An isoleucine sat at the heart of this site, offering the binder both a hydrophobic side chain and a backbone to pair with. It belonged to our target, a tail assembly chaperone from Burkholderiaceae.

Here was the target's sequence: MPILSKATKGAILSAPHLKTETVDVPEWGDGVAVIVSEMSGLARDAYYAKHKADDKDVPISAVQADLLLVTVVDESGTQVLDESDIEALRAQGSAALDRVADAAMRINGMKPGAVEGAAKNSGAATSGASGSDSLPVSGSQ

And here was the starting design, a 63-residue minibinder: SPEFRPSGMTIREGIDLLVEMLMRVEGWSEERARKFLEAQPPVAIIAFLQENYEYVRELYRRR

Every structure, and every verdict on binding, was computed rather than measured.

That isoleucine was the target's Ile60. Binder Met9, Ile11 and Arg12 made backbone hydrogen bonds to target Ile60, Val58 and Lys56, respectively, while the binder's third helix lay across target Tyr48, Val63, Met105 and Pro112. Each variant was built on the running best, initially this design.

By the model's reckoning, the Glu26Phe/Ile46Trp variant was about as good a binder as the running best. In the third helix, tryptophan kept the isoleucine's contacts with target Ile60 and Met105 but traded Val63 for Gln64, Leu67 and Ala101. In the first helix, position 26 went from target Pro136 to Glu116. The binder shifted, apparently accommodating the bulk without profit, so the starting design stayed.

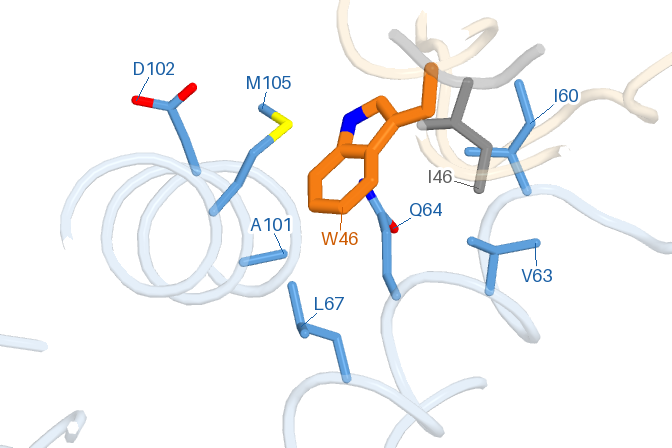
Ile46Trp near target Ile60, Gln64 and Met105, with the old side chain gray, the new one orange and target residues blue. In every panel, a dashed line is a polar contact in that particular model; the description keeps to bonds found in a majority of the models.

With Ala44Glu/Phe48Leu, the predicted association improved. Both positions lay in the third helix. Alanine had only grazed target Pro112, whereas glutamate hydrogen-bonded to target Tyr48, whose hydroxyl is a natural partner for a carboxylate. Leucine rested on target Pro112 as phenylalanine had, and binder Val43 gained target Met105 and Met110. The hydrogen bond and the packing may both have contributed, and this became the running best.

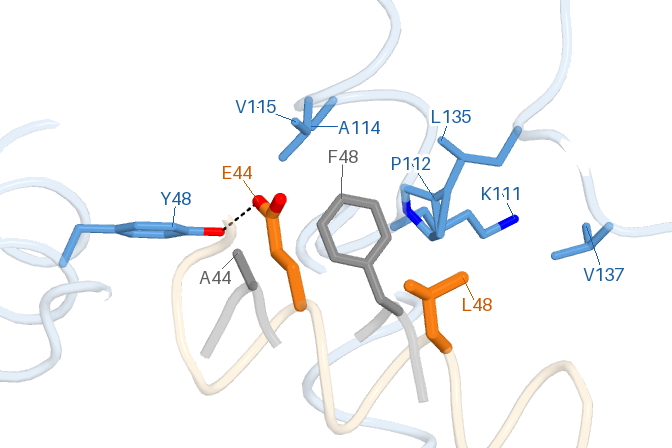
Ala44Glu and Phe48Leu beside target Tyr48 and Pro112.

The Pro41Lys/Val43Ile/Leu48Trp/Gln50Met change seemed to hurt modelled binding. Lysine, just ahead of the third helix, still touched target Tyr48, but that tyrosine lost its contact with binder position 43 and its hydrogen bond to binder Glu44. Methionine gave up glutamine's bond to the backbone of target Asp98. Tryptophan added target Val115, which was apparently too little compensation.

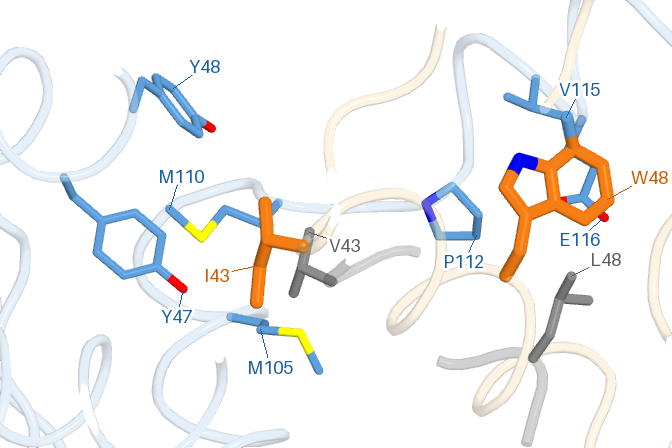
Val43Ile and Leu48Trp among target Tyr47, Tyr48, Met105, Pro112 and Val115.

The binder was next changed by Pro6Ala/Leu22Pro/Glu26Asn/Glu38Pro, and what followed was a large predicted impairment. In the opening loop, alanine lost proline's packing against target Ile60 and Asp98. Position 38 lost its backbone hydrogen bond to target Lys56, while positions 22 and 26 had little target contact before or after. Proline lacks the amide hydrogen that a helix relies on, so placing it in the first and second helices may explain why the binder moved.

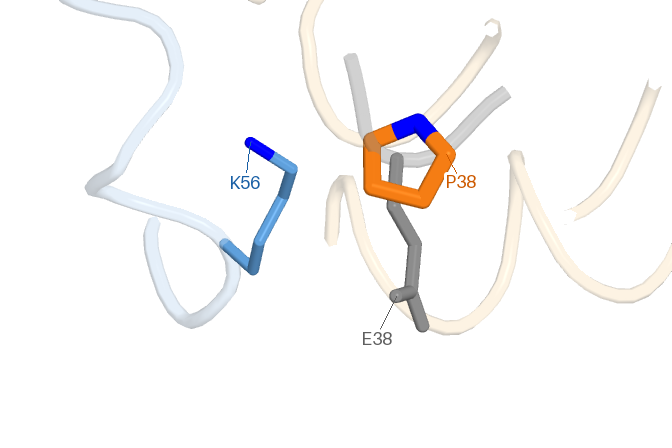
Glu38Pro next to target Lys56.

Arg12Val/Pro41Val was expected to weaken the complex. Valine at 12, in the first helix, preserved the backbone bond to target Lys56 but could not replace arginine's salt bridge to target Asp57. Valine at 41 added target Lys52 and Ala53, yet binder Glu44 lost its bond to target Tyr48. The polar losses plausibly outweighed the new packing.

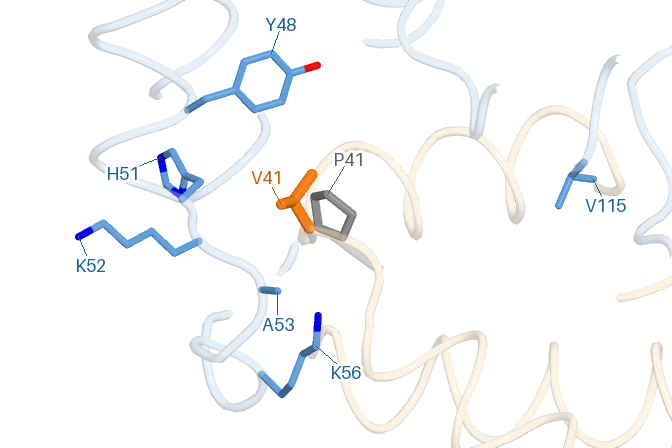
Pro41Val with target Tyr48, Lys52 and Ala53.

With the running best as the baseline, Leu48Met/Gln50Met lowered predicted affinity. Methionine at 48 kept target Pro112 and added Val115. Methionine at 50 stayed against target Asp102 but, having no side-chain amide, dropped the hydrogen bond to target Asp98. Either that loss or the greater flexibility at 48 could have been the cost.

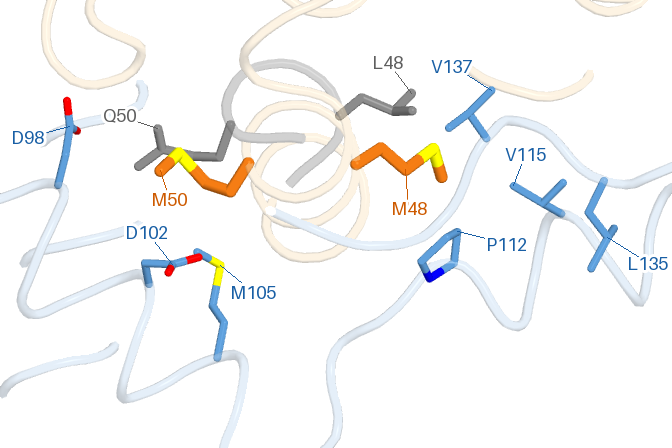
Leu48Met and Gln50Met near target Asp98, Asp102, Pro112 and Val115.

The Glu26Thr/Gln50Lys variant was, by the model's reckoning, a weaker binder than the running best. Lysine might seem suited to the nearby aspartates, but it only leaned on target Asp102, forming no salt bridge and losing the bond to target Asp98. Binder Pro6 also left that residue, and threonine gave up a faint touch on target Val137.

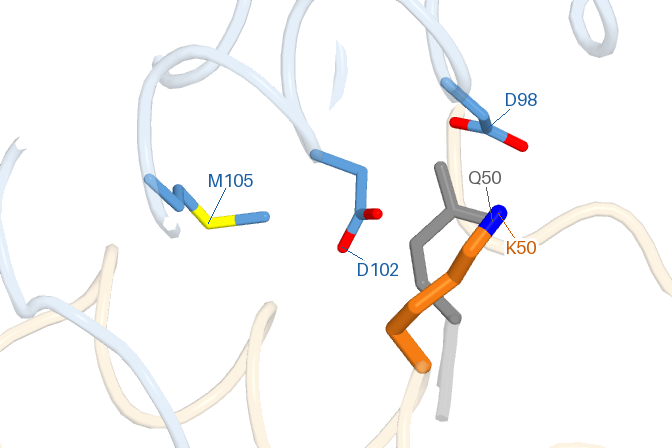
Gln50Lys beside target Asp98, Asp102 and Met105.

With Pro2Glu/Ser7Ala/Phe36Trp/Gln50Met, the computed association improved. In the opening loop, alanine shed serine's side-chain hydrogen bonds to target Ser94 and Asp98, while keeping the backbone bond to Asp98 and the packing on Ser94 and Leu97. A methyl group may suit that niche because it is cheaper to bury than a hydroxyl. Tryptophan, in the second helix, settled against target Val115, which phenylalanine had only brushed. Position 2 stayed clear of the target, and methionine again lost glutamine's hydrogen bond. No single substitution could claim the credit, and all four were carried forward.

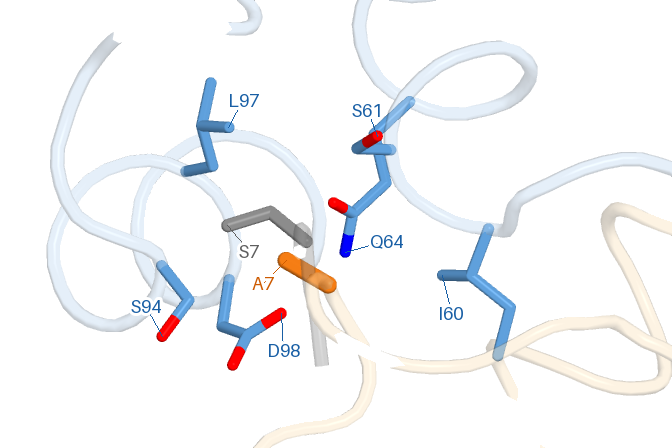
Ser7Ala among target Ser94, Leu97 and Asp98.

The Ala7Ser/Glu44Ala change seemed to hurt predicted binding badly. Both substitutions restored starting residues. Serine held on to target Ser94 but lost Leu97 and the backbone bond to Asp98, while alanine at 44 lay against target Pro112 instead of bonding to Tyr48. That suggested at least one of the displaced residues mattered a great deal.

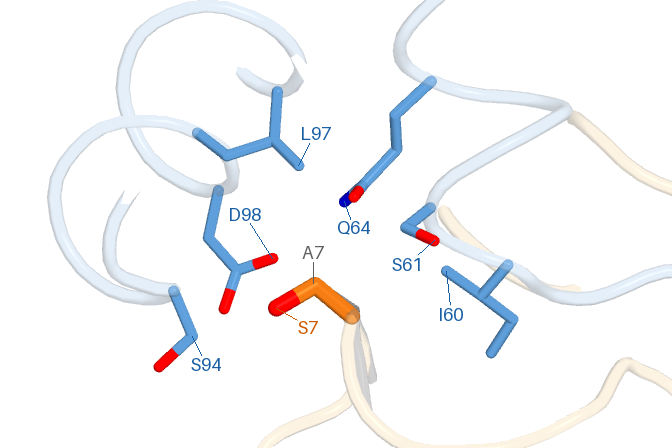
Ala7Ser with target Ser94, Leu97 and Asp98.

The binder was then changed by Ala7Gly/Pro41Val, and modelled binding fell sharply. Glycine, flexible and without a methyl, lost the packing on target Ser94 and Leu97 and the backbone bond to Asp98. Valine again reached target Lys52 and Ala53, and again the bond from binder Glu44 to target Tyr48 disappeared. The binder shifted, perhaps because both anchors had loosened.

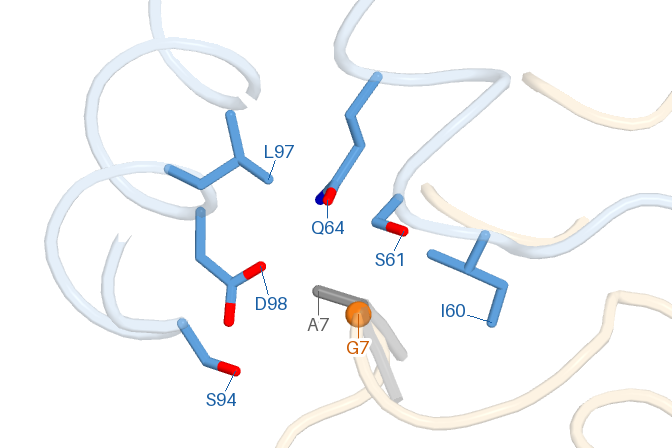
Ala7Gly near target Ile60, Ser61, Gln64 and Asp98.

Ala39Val/Glu44Arg was expected to weaken the complex greatly. Position 39, in the second helix, skimmed target Ala53 either way. Arginine, longer than glutamate and opposite in charge, abandoned target Tyr48 for the backbone of target Met110 and Lys111, and the binder was repositioned. Those new hydrogen bonds were apparently a poor exchange.

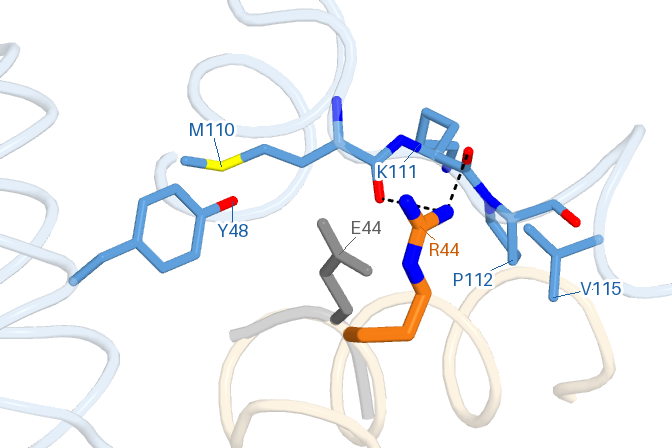
Glu44Arg with target Tyr48, Met110 and Lys111.

Against the running best, Gly8Asn/Val56Leu raised predicted affinity. Glycine in the opening loop had scarcely reached target Ser94, whereas asparagine's amide hydrogen-bonded to it. Position 56, in the third helix, had no lasting target contact before or after, so any contribution there was probably indirect. Although binder Trp36 lost target Val115, both substitutions joined the running best.

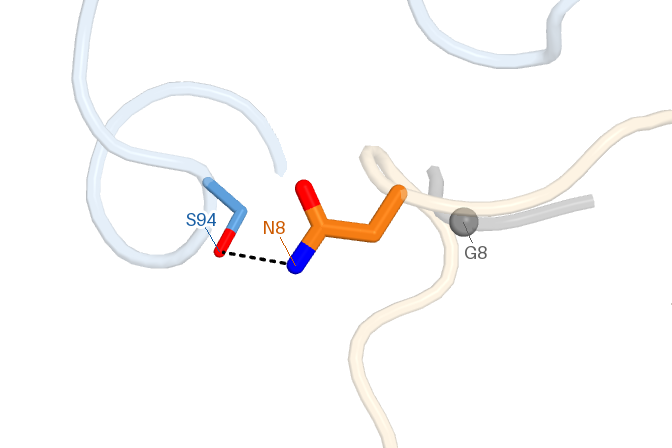
Gly8Asn beside target Ser94.

The model reckoned the Glu44Lys/Leu49Tyr variant a far weaker binder than the running best. Lysine lay against target Pro112 and left Tyr48 without its glutamate partner. Tyrosine, further along the third helix, lost leucine's light touch on target Ile60. The binder moved, and its Pro6 came off target Ile60 and Asp98. As with arginine, reversing the charge at 44 was a likely culprit.

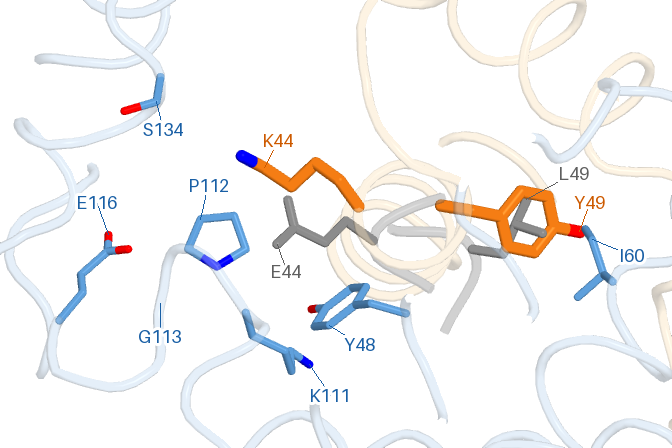
Glu44Lys and Leu49Tyr near target Tyr48, Ile60 and Pro112.

With Trp36Met/Pro42Ile, the modelled association deteriorated. Proline, at the start of the third helix, had nestled against target His51, Lys52 and Val63, and isoleucine retained only His51. Methionine picked up target Val115, but the pose changed and binder Val43 lost target Met105 and Met110. Proline's compact ring may have helped seat the helix.

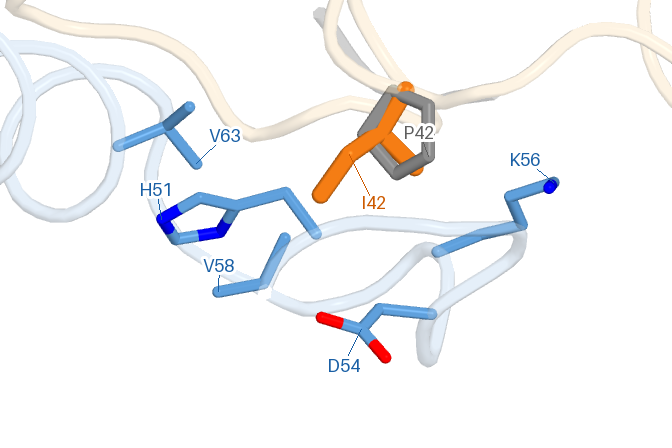
Pro42Ile near target His51 and Val63, with the old binder laid onto the new pose.

The Arg32Trp/Gln40Val change seemed to do essentially nothing to predicted binding. Tryptophan in the second helix reached target Gly128, where arginine had no regular partner, and position 40 in the following loop exchanged a glancing contact with target Ala53 for packing on Pro112. The target's glycine- and serine-rich tail was probably too mobile to reward contact. Neither substitution was kept.

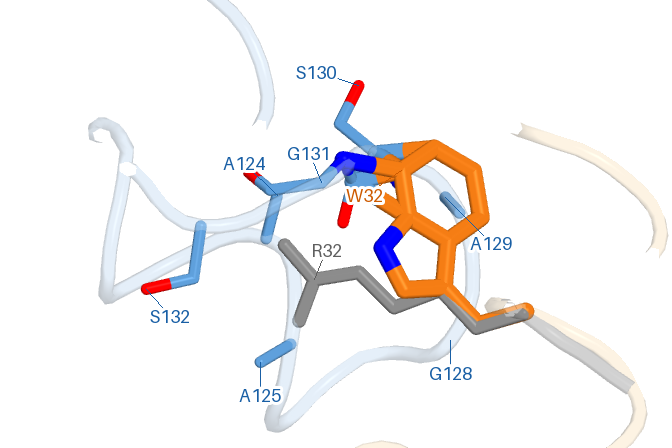
Arg32Trp near target Ala125, Gly128 and Ala129, with the old binder laid onto the new pose.

The binder was changed by Ala7Thr/Ile11Trp/Ile46Leu/Leu48Ile, and the predicted result was severe impairment. The model could not place this variant reliably, so there were no new contacts to interpret. Binder Ile11 and Ile46 had both lain against target Ile60, Ala7 against target Leu97, and Leu48 against target Pro112. Reshaping them together may have spoiled the fit.

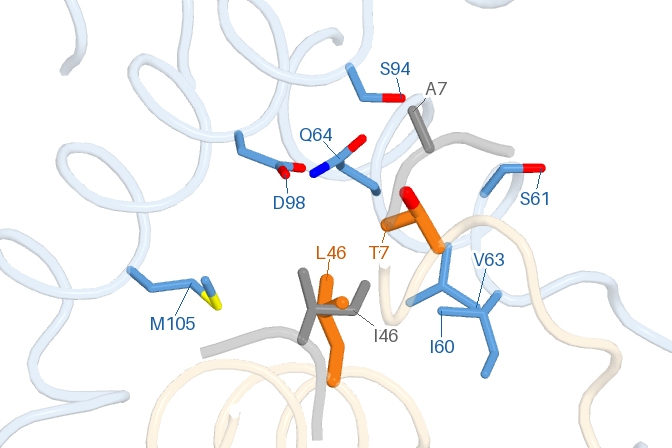
Ala7Thr and Ile46Leu with target Ile60, Val63, Ser94 and Met105.

Relative to the running best, Ala7Leu/Asn8Ser greatly lowered computed affinity. Leucine added target Ser61 and Gln64 but lost the backbone bond to Asp98, and the shorter serine did not keep asparagine's bond to target Ser94. The binder shifted and its Pro6 left target Ile60 and Asp98, as though leucine had wedged the loop away.

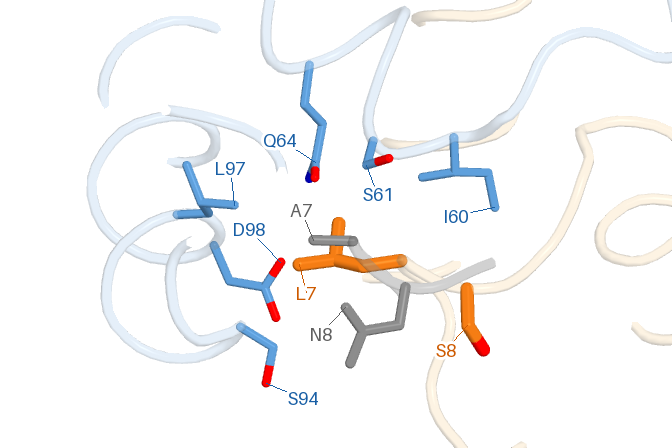
Ala7Leu and Asn8Ser among target Ser61, Gln64, Ser94 and Asp98.

The overall best therefore carried Pro2Glu/Ser7Ala/Gly8Asn/Phe36Trp/Ala44Glu/Phe48Leu/Gln50Met/Val56Leu. It was predicted to bind far better than the start, through a confidently modelled interface.

Its sequence was: SEEFRPANMTIREGIDLLVEMLMRVEGWSEERARKWLEAQPPVEIIALLMENYEYLRELYRRR

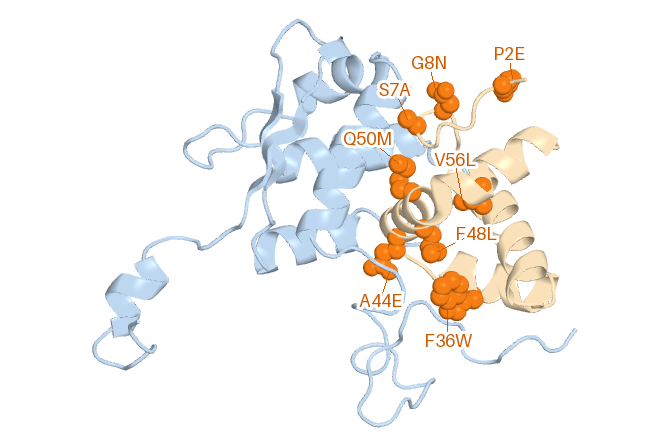
The final complex, with the target pale blue, the binder pale orange and the side chains that differ from the start as orange spheres.

So what did this target want? Substitutions always came in groups, so the preference at any one position was an inference. In the binder's opening loop, the predictions favored Pro6 against target Ile60, a small Ala7 against target Leu97 with its backbone bonded to Asp98, and a hydrogen-bonding Asn8 beside target Ser94. They favored keeping the backbone pairing that followed, with the binder's aliphatic Ile11 on target Ile60 and its positive Arg12 opposite target Asp57.

Around the binder's third helix, they favored prolines at 41 and 42, modest hydrophobic residues at 43, 46 and 48 to cover target Met105, Met110, Ile60 and Pro112, and a glutamate at 44 to hydrogen-bond with target Tyr48. Methionine at 50 appeared in both gains and losses, leaving its value unsettled. The things to avoid in the binder, on these predictions, were anything larger or smaller than alanine at 7, a positive charge at 44, new prolines in the first two helices, and extra packing bought at the expense of the bond to the target's tyrosine.